The binder covered a mostly helical surface of a LytTR family DNA-binding domain-containing protein. At one end lay a hydrophobic patch of tryptophan, methionine, leucine and phenylalanine. The middle offered a proline, glutamates and aromatic side chains, and the far end a polar stretch near the target's C-terminus.

The target sequence: MNAIMQNNLIHPEPRMDTNWQQMLLQLFPDRIPSYKNRFLIRKGHQLISLPVSEVRYFYSKDKITFAKTLEGKDFIMDFPIGEIEKMVSPELFFRVSRQYIISHAAINKVLVWFNGKLKLEVQPTNTDEIIISRERVNSFKAWMGE

The starting design, a 75-residue minibinder: QTLPGTREQFLTLRNWFRRRLRYYRAEVREFANPDLFDDPDEEYRRSRYQFFRDAYDESDRAYQRLFRLYAASQQ

The two are predicted to dock like this:
Amino acid sequence: MNAIMQNNLIHPEPRMDTNWQQMLLQLFPDRIPSYKNRFLIRKGHQLISLPVSEVRYFYSKDKITFAKTLEGKDFIMDFPIGEIEKMVSPELFFRVSRQYIISHAAINKVLVWFNGKLKLEVQPTNTDEIIISRERVNSFKAWMGE
Amino acid sequence: QTLPGTREQFLTLRNWFRRRLRYYRAEVREFANPDLFDDPDEEYRRSRYQFFRDAYDESDRAYQRLFRLYAASQQ
């Protein structure tokens, strides 16, 4: 788990020490934070604080947006997936399709698919096939660090 | 020296910025094309274009600042 991913102003590589966080703050002196670190989730009679760091991916099904956690639990989100996309860091999450926003940790395998597409296997497992369209492949590879 | 980092730390940050800038540039190119996506989501496209354009520009300024800080640290 990458503890340094909790600050939207700092985007260091995993396992950098605290000195890297301070150096990054010096490099971005005018940046205004805009990304959520947690979501408040209504579940029956409860309010649950869901840390963004625990979310592997978000997905939309039947116009309901879900967050899938590292433990495999699904939480219903109060926002449509397009709004979620704006609330989370693009360093940490990538919109692979209209239906899916994934984190780096969600990627189990990336398979070459026909017609210039990619097939994505996520963890925790989802029943849907996740196909990365030809038009999104270059941004996806760049987001992955290629 | 009262410097913020070593050569190894500088190279790590330089490589991190290069990957970040490459990614943001890819998103800017994709959202710059009005025919890239199935219509009619033009408001979404323009919003994401501006978002990634701003993110690129901010990261590029930070990248240039990294070089200035490191150069100062070597004097």
């Amino acid at each position: 788990m990458n503890a340094i991913m909790q600050n939207n102003l700092i985007h260091p590589e995993p396992r950098m020490d605290t000195n890297w966080q301070q150096m990054l703050l010096q490099l971005f002196p005018d940046r205004i934070p805009s990304y959520k670190n947690r979501f408040l989730i209504r579940k029956g009679h409860q309010l649950i604080s869901l840390p963004v760091s625990e979310v592997r991916y978000f997905y939309s099904k039947d116009k309901i947006t879900f967050a899938k956690t590292l433990e495999g639990k699904d939480f219903i989100m109060d926002f449509p997936i397009g709004e979620i996309e704006k609330m989370v860091s693009p360093e940490l999450f990538f919109r692979v399709s209209r239906q899916y926003i994934i984190s780096h940790a969600a990627i189990n395998k990336v398979l070459v698919w026909f017609n210039g597409k990619l097939k994505l296997e996520v963890q925790p497992t989802n029943t849907d096939e996740i196909i990365i369209s030809r038009e999104r492949v270059n941004s996806f590879k760049a987001w992955m660090g290629e | 020296q009262t410097l913020p980092g070593t050569r190894e730390q500088f190279l790590t940050l330089r490589n991190w910025f290069r990957r970040r800038l490459r990614y943001y540039r890819a998103e800017v190119r994709e959202f710059a094309n009005p025919d890239l996506f199935d219509d009619p989501d033009e408001e979404y496209r323009r919003s994401r274009y501006q978002f990634f354009r701003d993110a690129y520009d901010e990261s590029d300024r930070a990248y240039q600042r990294l070089f200035r800080l490191y150069a100062a640290s070597q004097q």

All structures and binding effects described here were predicted by a model, and experiments might show something different.

The binder's first helix ran from the target's hydrophobic patch (W20, L24, L27 and F28), past E91, to R136 and S139. Its second helix returned over target E85 and P90 to L27 and F28. Each trial changed the best design so far, called the incumbent, and was compared with it.

## Trial 1: R19I and Y24G

Both changes lay in the first helix, where R19 formed a salt bridge with target E13 and Y24 a hydrogen bond with target E91. The variant ranked lower than the starting design and could not be placed reliably on the target. Neither new residue could supply the old polar contact, and glycine may also have loosened the helix.

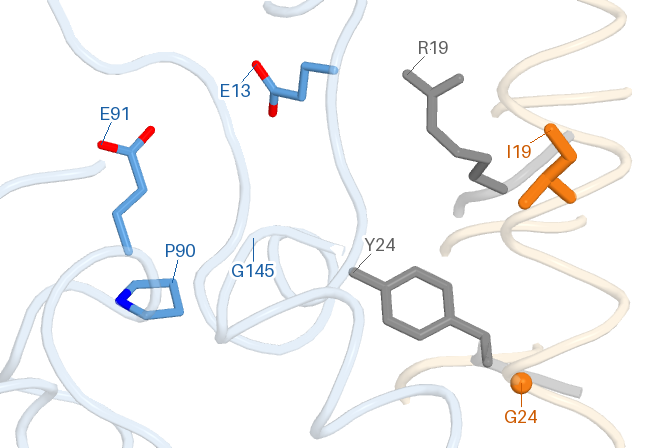
R19I and Y24G near target E13, P90, E91 and G145, with old side chains gray, new ones orange and target residues blue. Dashes in these pictures mark polar contacts in a single prediction; the text follows the consensus of the predictions, so the two can differ.

## Trial 2: R20F and E27Q

In the first helix, R20 paired with target E91, while E27 paired with target R136 and rested against S139. Predicted affinity was far lower, and no dependable binding position emerged. Each change removed a charge that complemented the target, a plausible cause, though their separate costs were unknown.

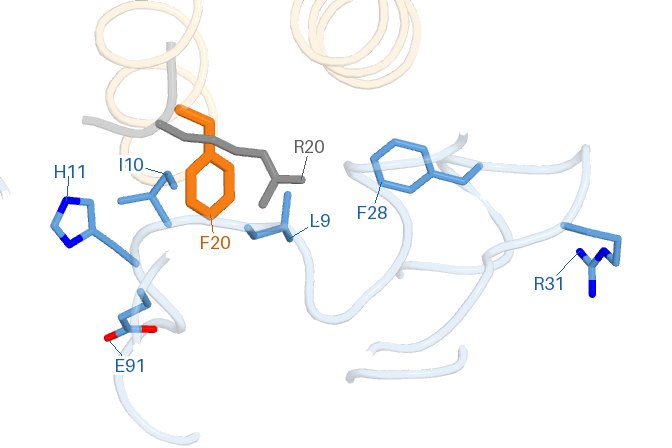
R20F among target L9, F28, R31 and E91.

## Trial 3: E27S and R65Q

Serine replaced E27, the partner of target R136, and glutamine replaced R65, which lay against target L27 from the second helix. This design ranked lower, with its placement uncertain. Serine was short and uncharged, so the missing salt bridge was a likely factor, but the change at 65 could have contributed.

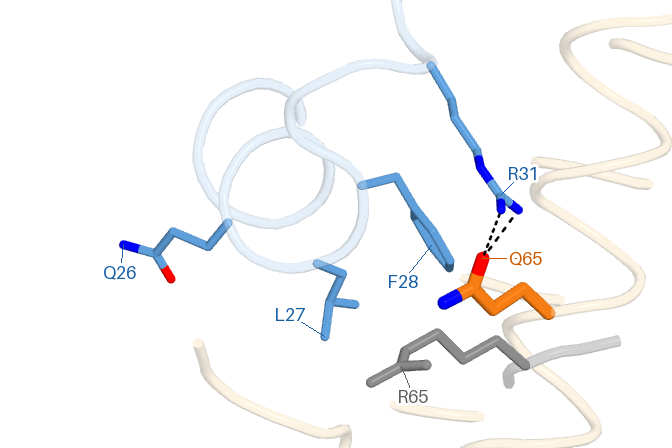
R65Q beside target Q26, L27, F28 and R31.

## Trial 4: T12D and R48A

T12 in the first helix touched target W20, and R48 in the second made a salt bridge with target E85. The pair of changes ranked far lower, leaving the starting design as the incumbent. The modelled complex was too doubtful to read. Alanine could not pair with E85, and aspartate probably sat poorly against a largely nonpolar ring.

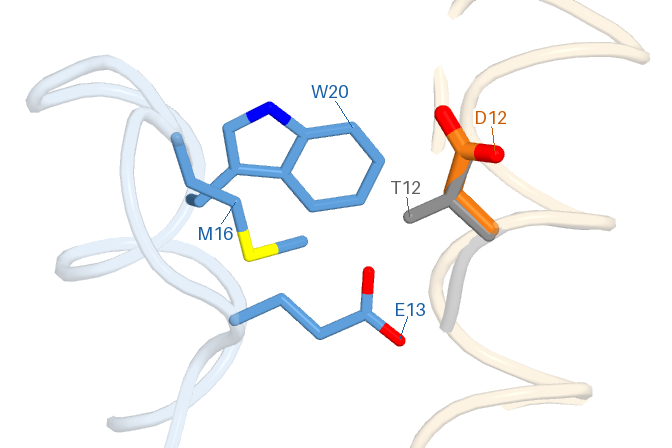
T12D near target E13, M16 and W20, with the variant laid onto the earlier design's pose.

## Trial 5: L13M and W16Y

These first-helix residues faced the hydrophobic end of the site, L13 against target W20 and W16 against target E13 and L24. Predicted affinity was higher, and both changes were carried forward.

M13 reached target M23 as well as W20. Y16 leaned on target W20 and formed a hydrogen bond with E91. In the binder's opening loop, L3 gained contact with target Q26 while P4 lost its contact with M23. Flexible methionine may have fitted the patch more closely, and tyrosine offered both a ring for packing and a hydroxyl for the neighbouring acid. Either or both could have supplied the gain.

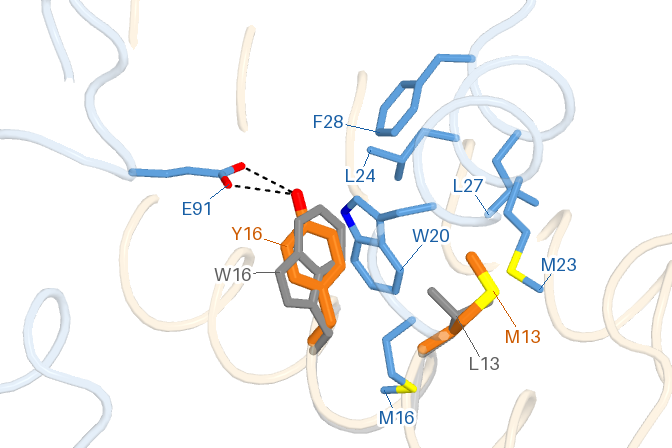
W16Y and L13M with target W20, M23, L24 and E91.

## Trial 6: T12W and F51V

T12 had no persistent target contact in the new incumbent, whereas F51 in the second helix lay against target P90. The variant ranked far lower. Its binding geometry was unresolved, but valine probably gave up the favorable packing of an aromatic ring on proline, and tryptophan may have crowded the area around target W20.

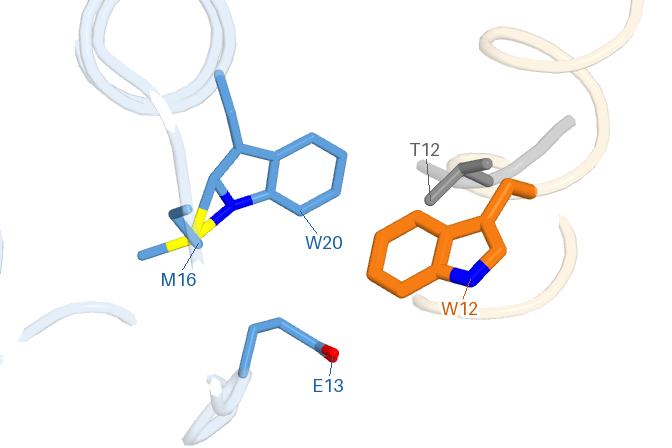
T12W near target E13, M16 and W20.

## Trial 7: F17Y and F31L

Within the first helix, F17 nestled against target L27 and F28, and F31 only grazed target R136. With both replaced, predicted affinity was much lower and no trustworthy complex was obtained. Burying a hydroxyl among nonpolar side chains was a likely penalty, although an effect of leucine at 31 could not be excluded.

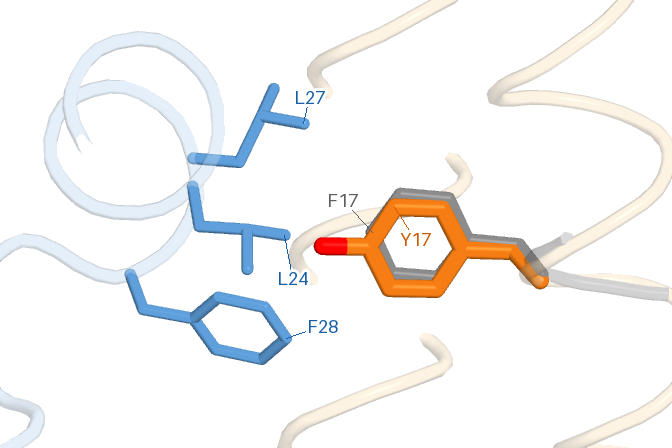
F17Y against target L24, L27 and F28, with the variant superimposed on the earlier design's pose.

## Trial 8: L3W and F17S

L3 in the opening loop touched target M23, Q26 and L27, and its backbone hydrogen-bonded to Q26. F17 covered target L27 and F28. The result ranked lower than the incumbent.

W3 settled against target W20 and L27, and binder P4 regained M23, but S17 made no lasting contact. Packing also disappeared between binder M13 and target M23, binder E58 and target F28, and binder A62 and target L27. Serine probably left a gap over the hydrophobic patch that the added tryptophan could not make up for.

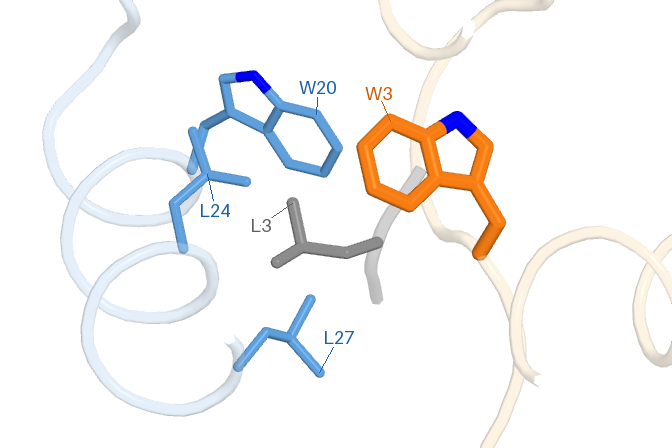
L3W with target W20, L24 and L27, with the old binder laid onto the new pose.

## Trial 9: L3V and R19Y

Valine replaced L3, which lay over target M23, Q26 and L27. Tyrosine replaced R19, which by now rested on target G145. This variant ranked higher and became the incumbent.

V3 retained only the backbone hydrogen bond to target Q26. Y19 packed against target W143 and G145 and hydrogen-bonded to the W143 backbone. Nearby, binder Y23 gained a hydrogen bond to the backbone of target P90, binder Y24 gained packing on target E91, and binder R20 shifted its packing from target E91 to F28. The contacts suggested that tyrosine seated the middle of the helix better, though it was never tested apart from L3V.

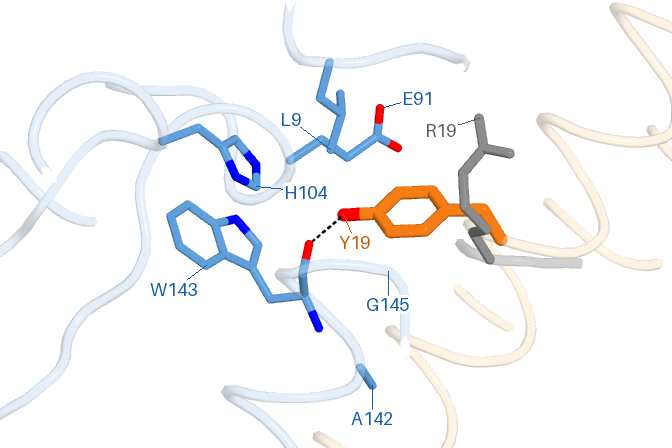
R19Y among target H104, A142, W143 and G145.

## Trial 10: N33R and A62G

N33, in the loop between the helices, brushed target E135. A62 in the second helix sat against target L27 and F28. Predicted affinity came out far lower, with no clear docking arrangement. Glycine removed a methyl group from the hydrophobic patch and may have weakened the helix, while the part played by arginine remained unknown.

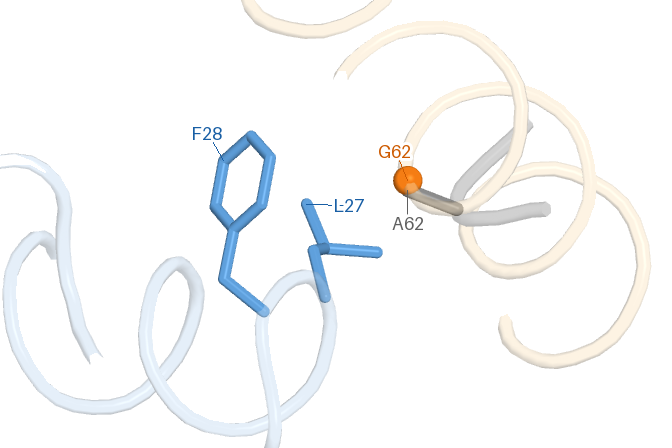
A62G opposite target L27 and F28.

## Trial 11: R22D and D39Q

R22 in the first helix hydrogen-bonded to the backbone of target E146, and the backbone of loop residue D39 bonded to target R98. The design ranked far lower, and its contacts could not be established. Aspartate at 22 may have been repelled by the acidic E146. Glutamine could in principle have kept the backbone bond, but it removed a negative charge near R98.

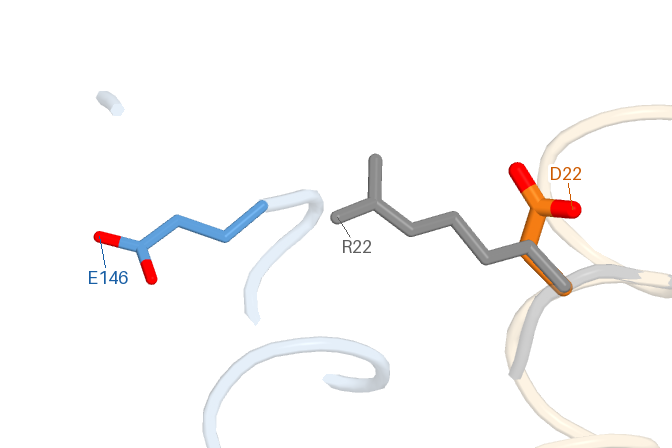
R22D beside target E146, with the variant placed on the earlier design's pose.

## Trial 12: R20Y and E27D

Binder R20 touched target F28 and formed a salt bridge with E91. Binder E27 paired with target R136 and both packed against and hydrogen-bonded to S139. Changing them left predicted affinity far lower and the binder's position in doubt. Tyrosine lacked the charge to pair with E91, and aspartate, although still acidic, may have been too short for the contacts of glutamate.

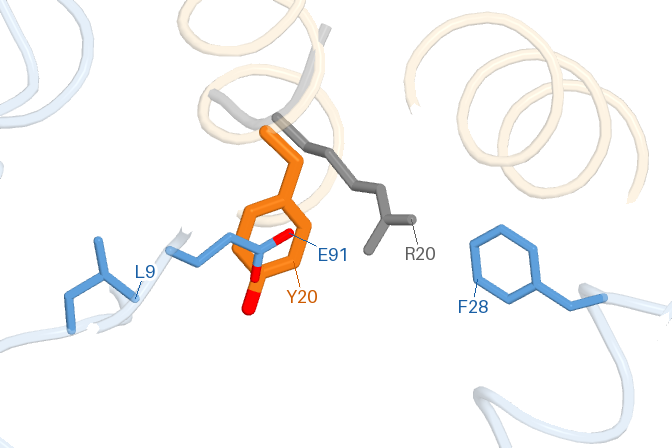
R20Y near target L9, F28 and E91, with the variant overlaid on the earlier design's pose.

## Trial 13: E30D and E58R

E30, late in the first helix, made a salt bridge with target R136, hydrogen-bonded to N138 and S139, and lay against R136 and S139. E58 in the second helix touched target F28. The combination ranked higher, and the incumbent took on both changes.

D30 kept the salt bridge and a hydrogen bond to S139, but gave up the packing and the bonds to the target backbone. R58 rested on target P33. Binder M13 gained target L24, while binder Q9 lost target M23. These contacts did not clearly explain the gain, and neither change was isolated.

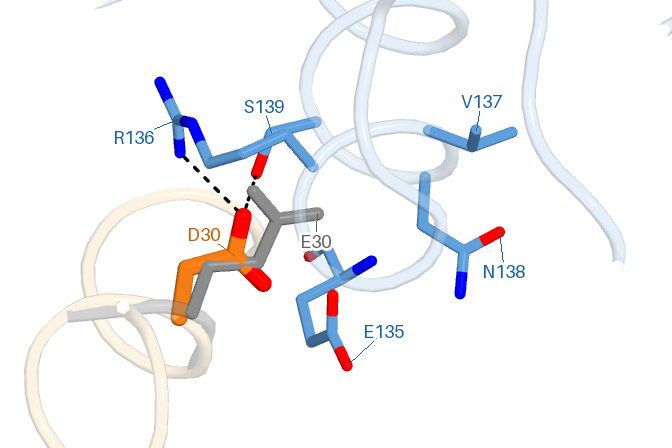
E30D with target E135, R136, N138 and S139.

## Trial 14: Y19H and F52S

Binder Y19 lay on target W143 and G145 and bonded to the W143 backbone, while F52 in the second helix covered target P90. Predicted affinity was much lower, and the model gave no reliable arrangement of the chains. Histidine probably lacked the reach of the tyrosine hydroxyl, and serine offered little surface to the proline.

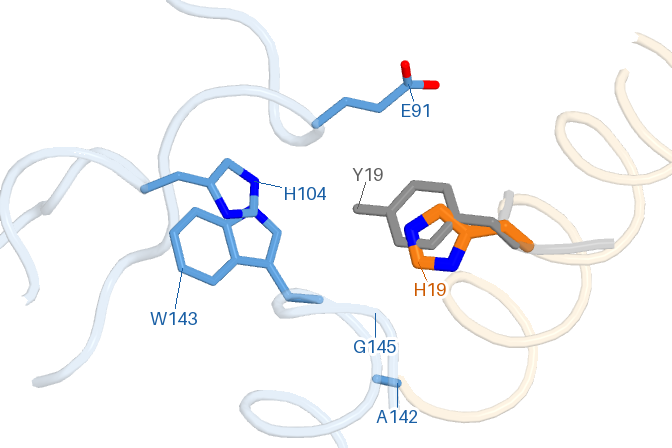
Y19H near target H104, A142, W143 and G145, with the variant laid onto the earlier design's pose.

## Trial 15: R22H and F31W

Binder R22 touched target E146 and bonded to its backbone, and binder F31 now leaned on target R136. The variant ranked about level with the incumbent, which was retained.

H22 preserved the backbone bond and touched target A142, whereas W31 only skimmed target E85 and R136. Binder F37 gained packing along target R95, V96 and S97, but binder L36 and Y44 lost theirs on target E135 and E85, respectively. Histidine appeared to be an adequate hydrogen-bond donor, and the other gains and losses may have cancelled.

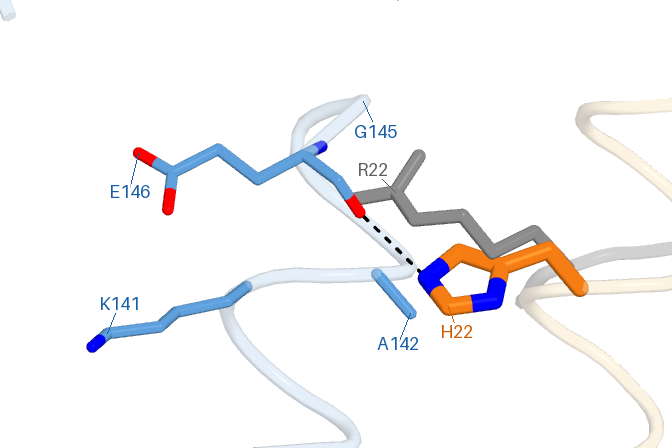
R22H beside target K141, A142, G145 and E146.

## Trial 16: D30Y and L69K

Binder D30 held target R136 by a salt bridge and S139 by a hydrogen bond. L69, late in the second helix, had only a glancing contact with target L27. Predicted affinity was essentially unchanged, and neither change was kept.

Y30 lay against target E135 and R136, and K69 stayed at the fringe of target Q26 and L27. Binder E27 gained a hydrogen bond to target S139, while binder P4 and F31 lost their packing on target M23 and R136. The ring's packing and the new bond from E27 may have offset the lost charge pair.

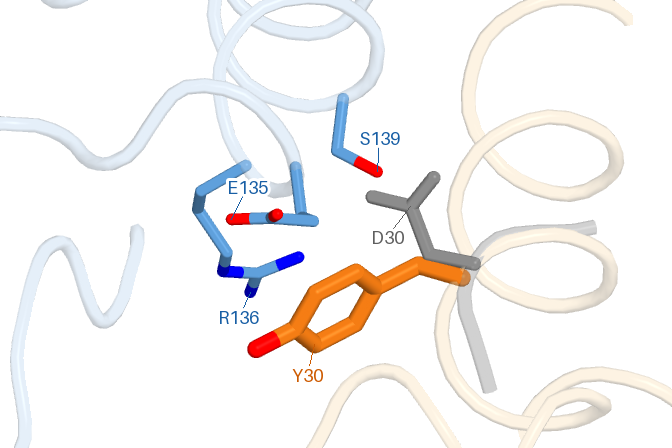
D30Y with target E135, R136 and S139.

## Trial 17: F51K and L66M

In the second helix, F51 rested on target P90 and L66 on target L27. The changed design ranked far lower and had no well-defined place on the target. Lysine, like valine earlier, removed the ring from P90, a likelier cause than the conservative change at 66, though this remained an inference.

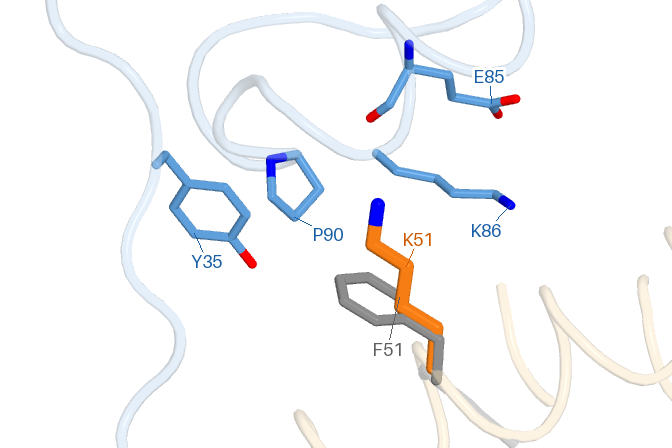
F51K near target Y35, E85, K86 and P90, with the variant superimposed on the earlier design's pose.

## Trial 18: E27F and R65G

Binder E27 paired with target R136 and contacted S139, and binder R65 lay along target L27. Predicted affinity was far lower, with no credible complex to inspect. Phenylalanine put a bulky nonpolar group where a salt bridge had been, and glycine probably cost both packing and helix stability.

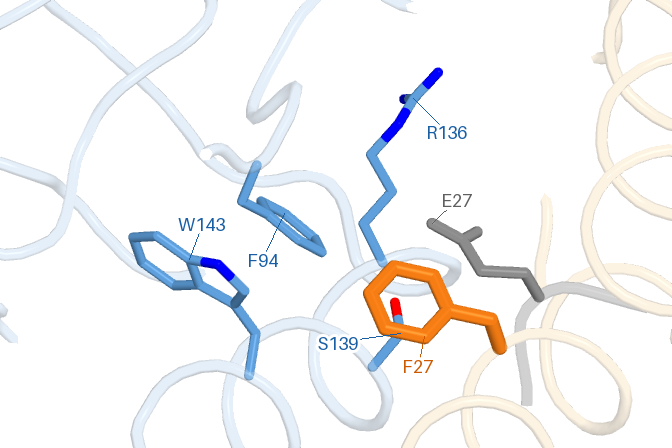
E27F among target F94, R136, S139 and W143.

## The final design and what the target favored

The best design was the one from trial 13, carrying L3V, L13M, W16Y, R19Y, E30D and E58R. It ranked far higher than the start, and its interface was predicted with confidence.

Its sequence: QTVPGTREQFLTMRNYFRYRLRYYRAEVRDFANPDLFDDPDEEYRRSRYQFFRDAYDRSDRAYQRLFRLYAASQQ

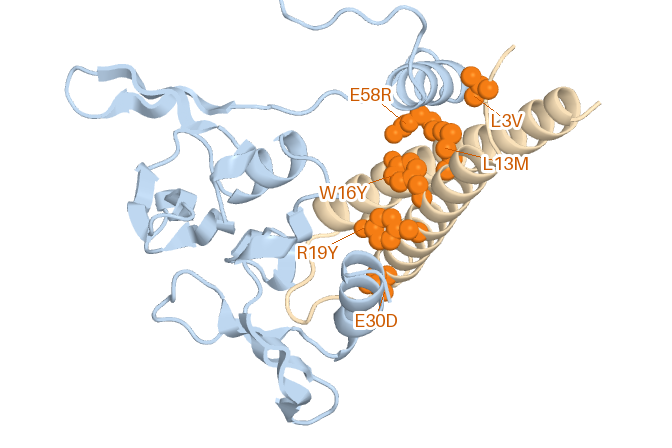
The whole final complex, with the target pale blue, the binder pale orange and side chains that differ from the start as orange spheres.

Because changes always came in pairs, the preferences of single positions were inferred. Over target W20, M23, L24, L27 and F28, the predictions favored nonpolar cover from binder M13, F17, A62 and L66. In the middle they favored aromatic side chains: binder F51 and F52 against target P90, and tyrosines at 16 and 19 bonding to target E91 and the W143 backbone. Binder Y24 also bonded to E91, and binder Y23, never changed, sat among target P90, F94, A142 and W143.

The favored designs also kept complementary charges, with binder R20 opposite target E91, binder R48 opposite target E85, and binder E27 opposite target R136. Every variant that replaced E27 ranked lower, even with aspartate. Binder position 22 seemed to need a hydrogen-bond donor, either arginine or histidine, while position 30 accepted an acid or tyrosine.

The predictions argued against a hydroxyl at binder position 17, loss of the rings at 51 and 52, aspartate at 12 or 22, and glycine within the helices. They favored keeping the hydrophobic cover and those salt bridges intact while adding side chains that could both pack and hydrogen-bond beside them.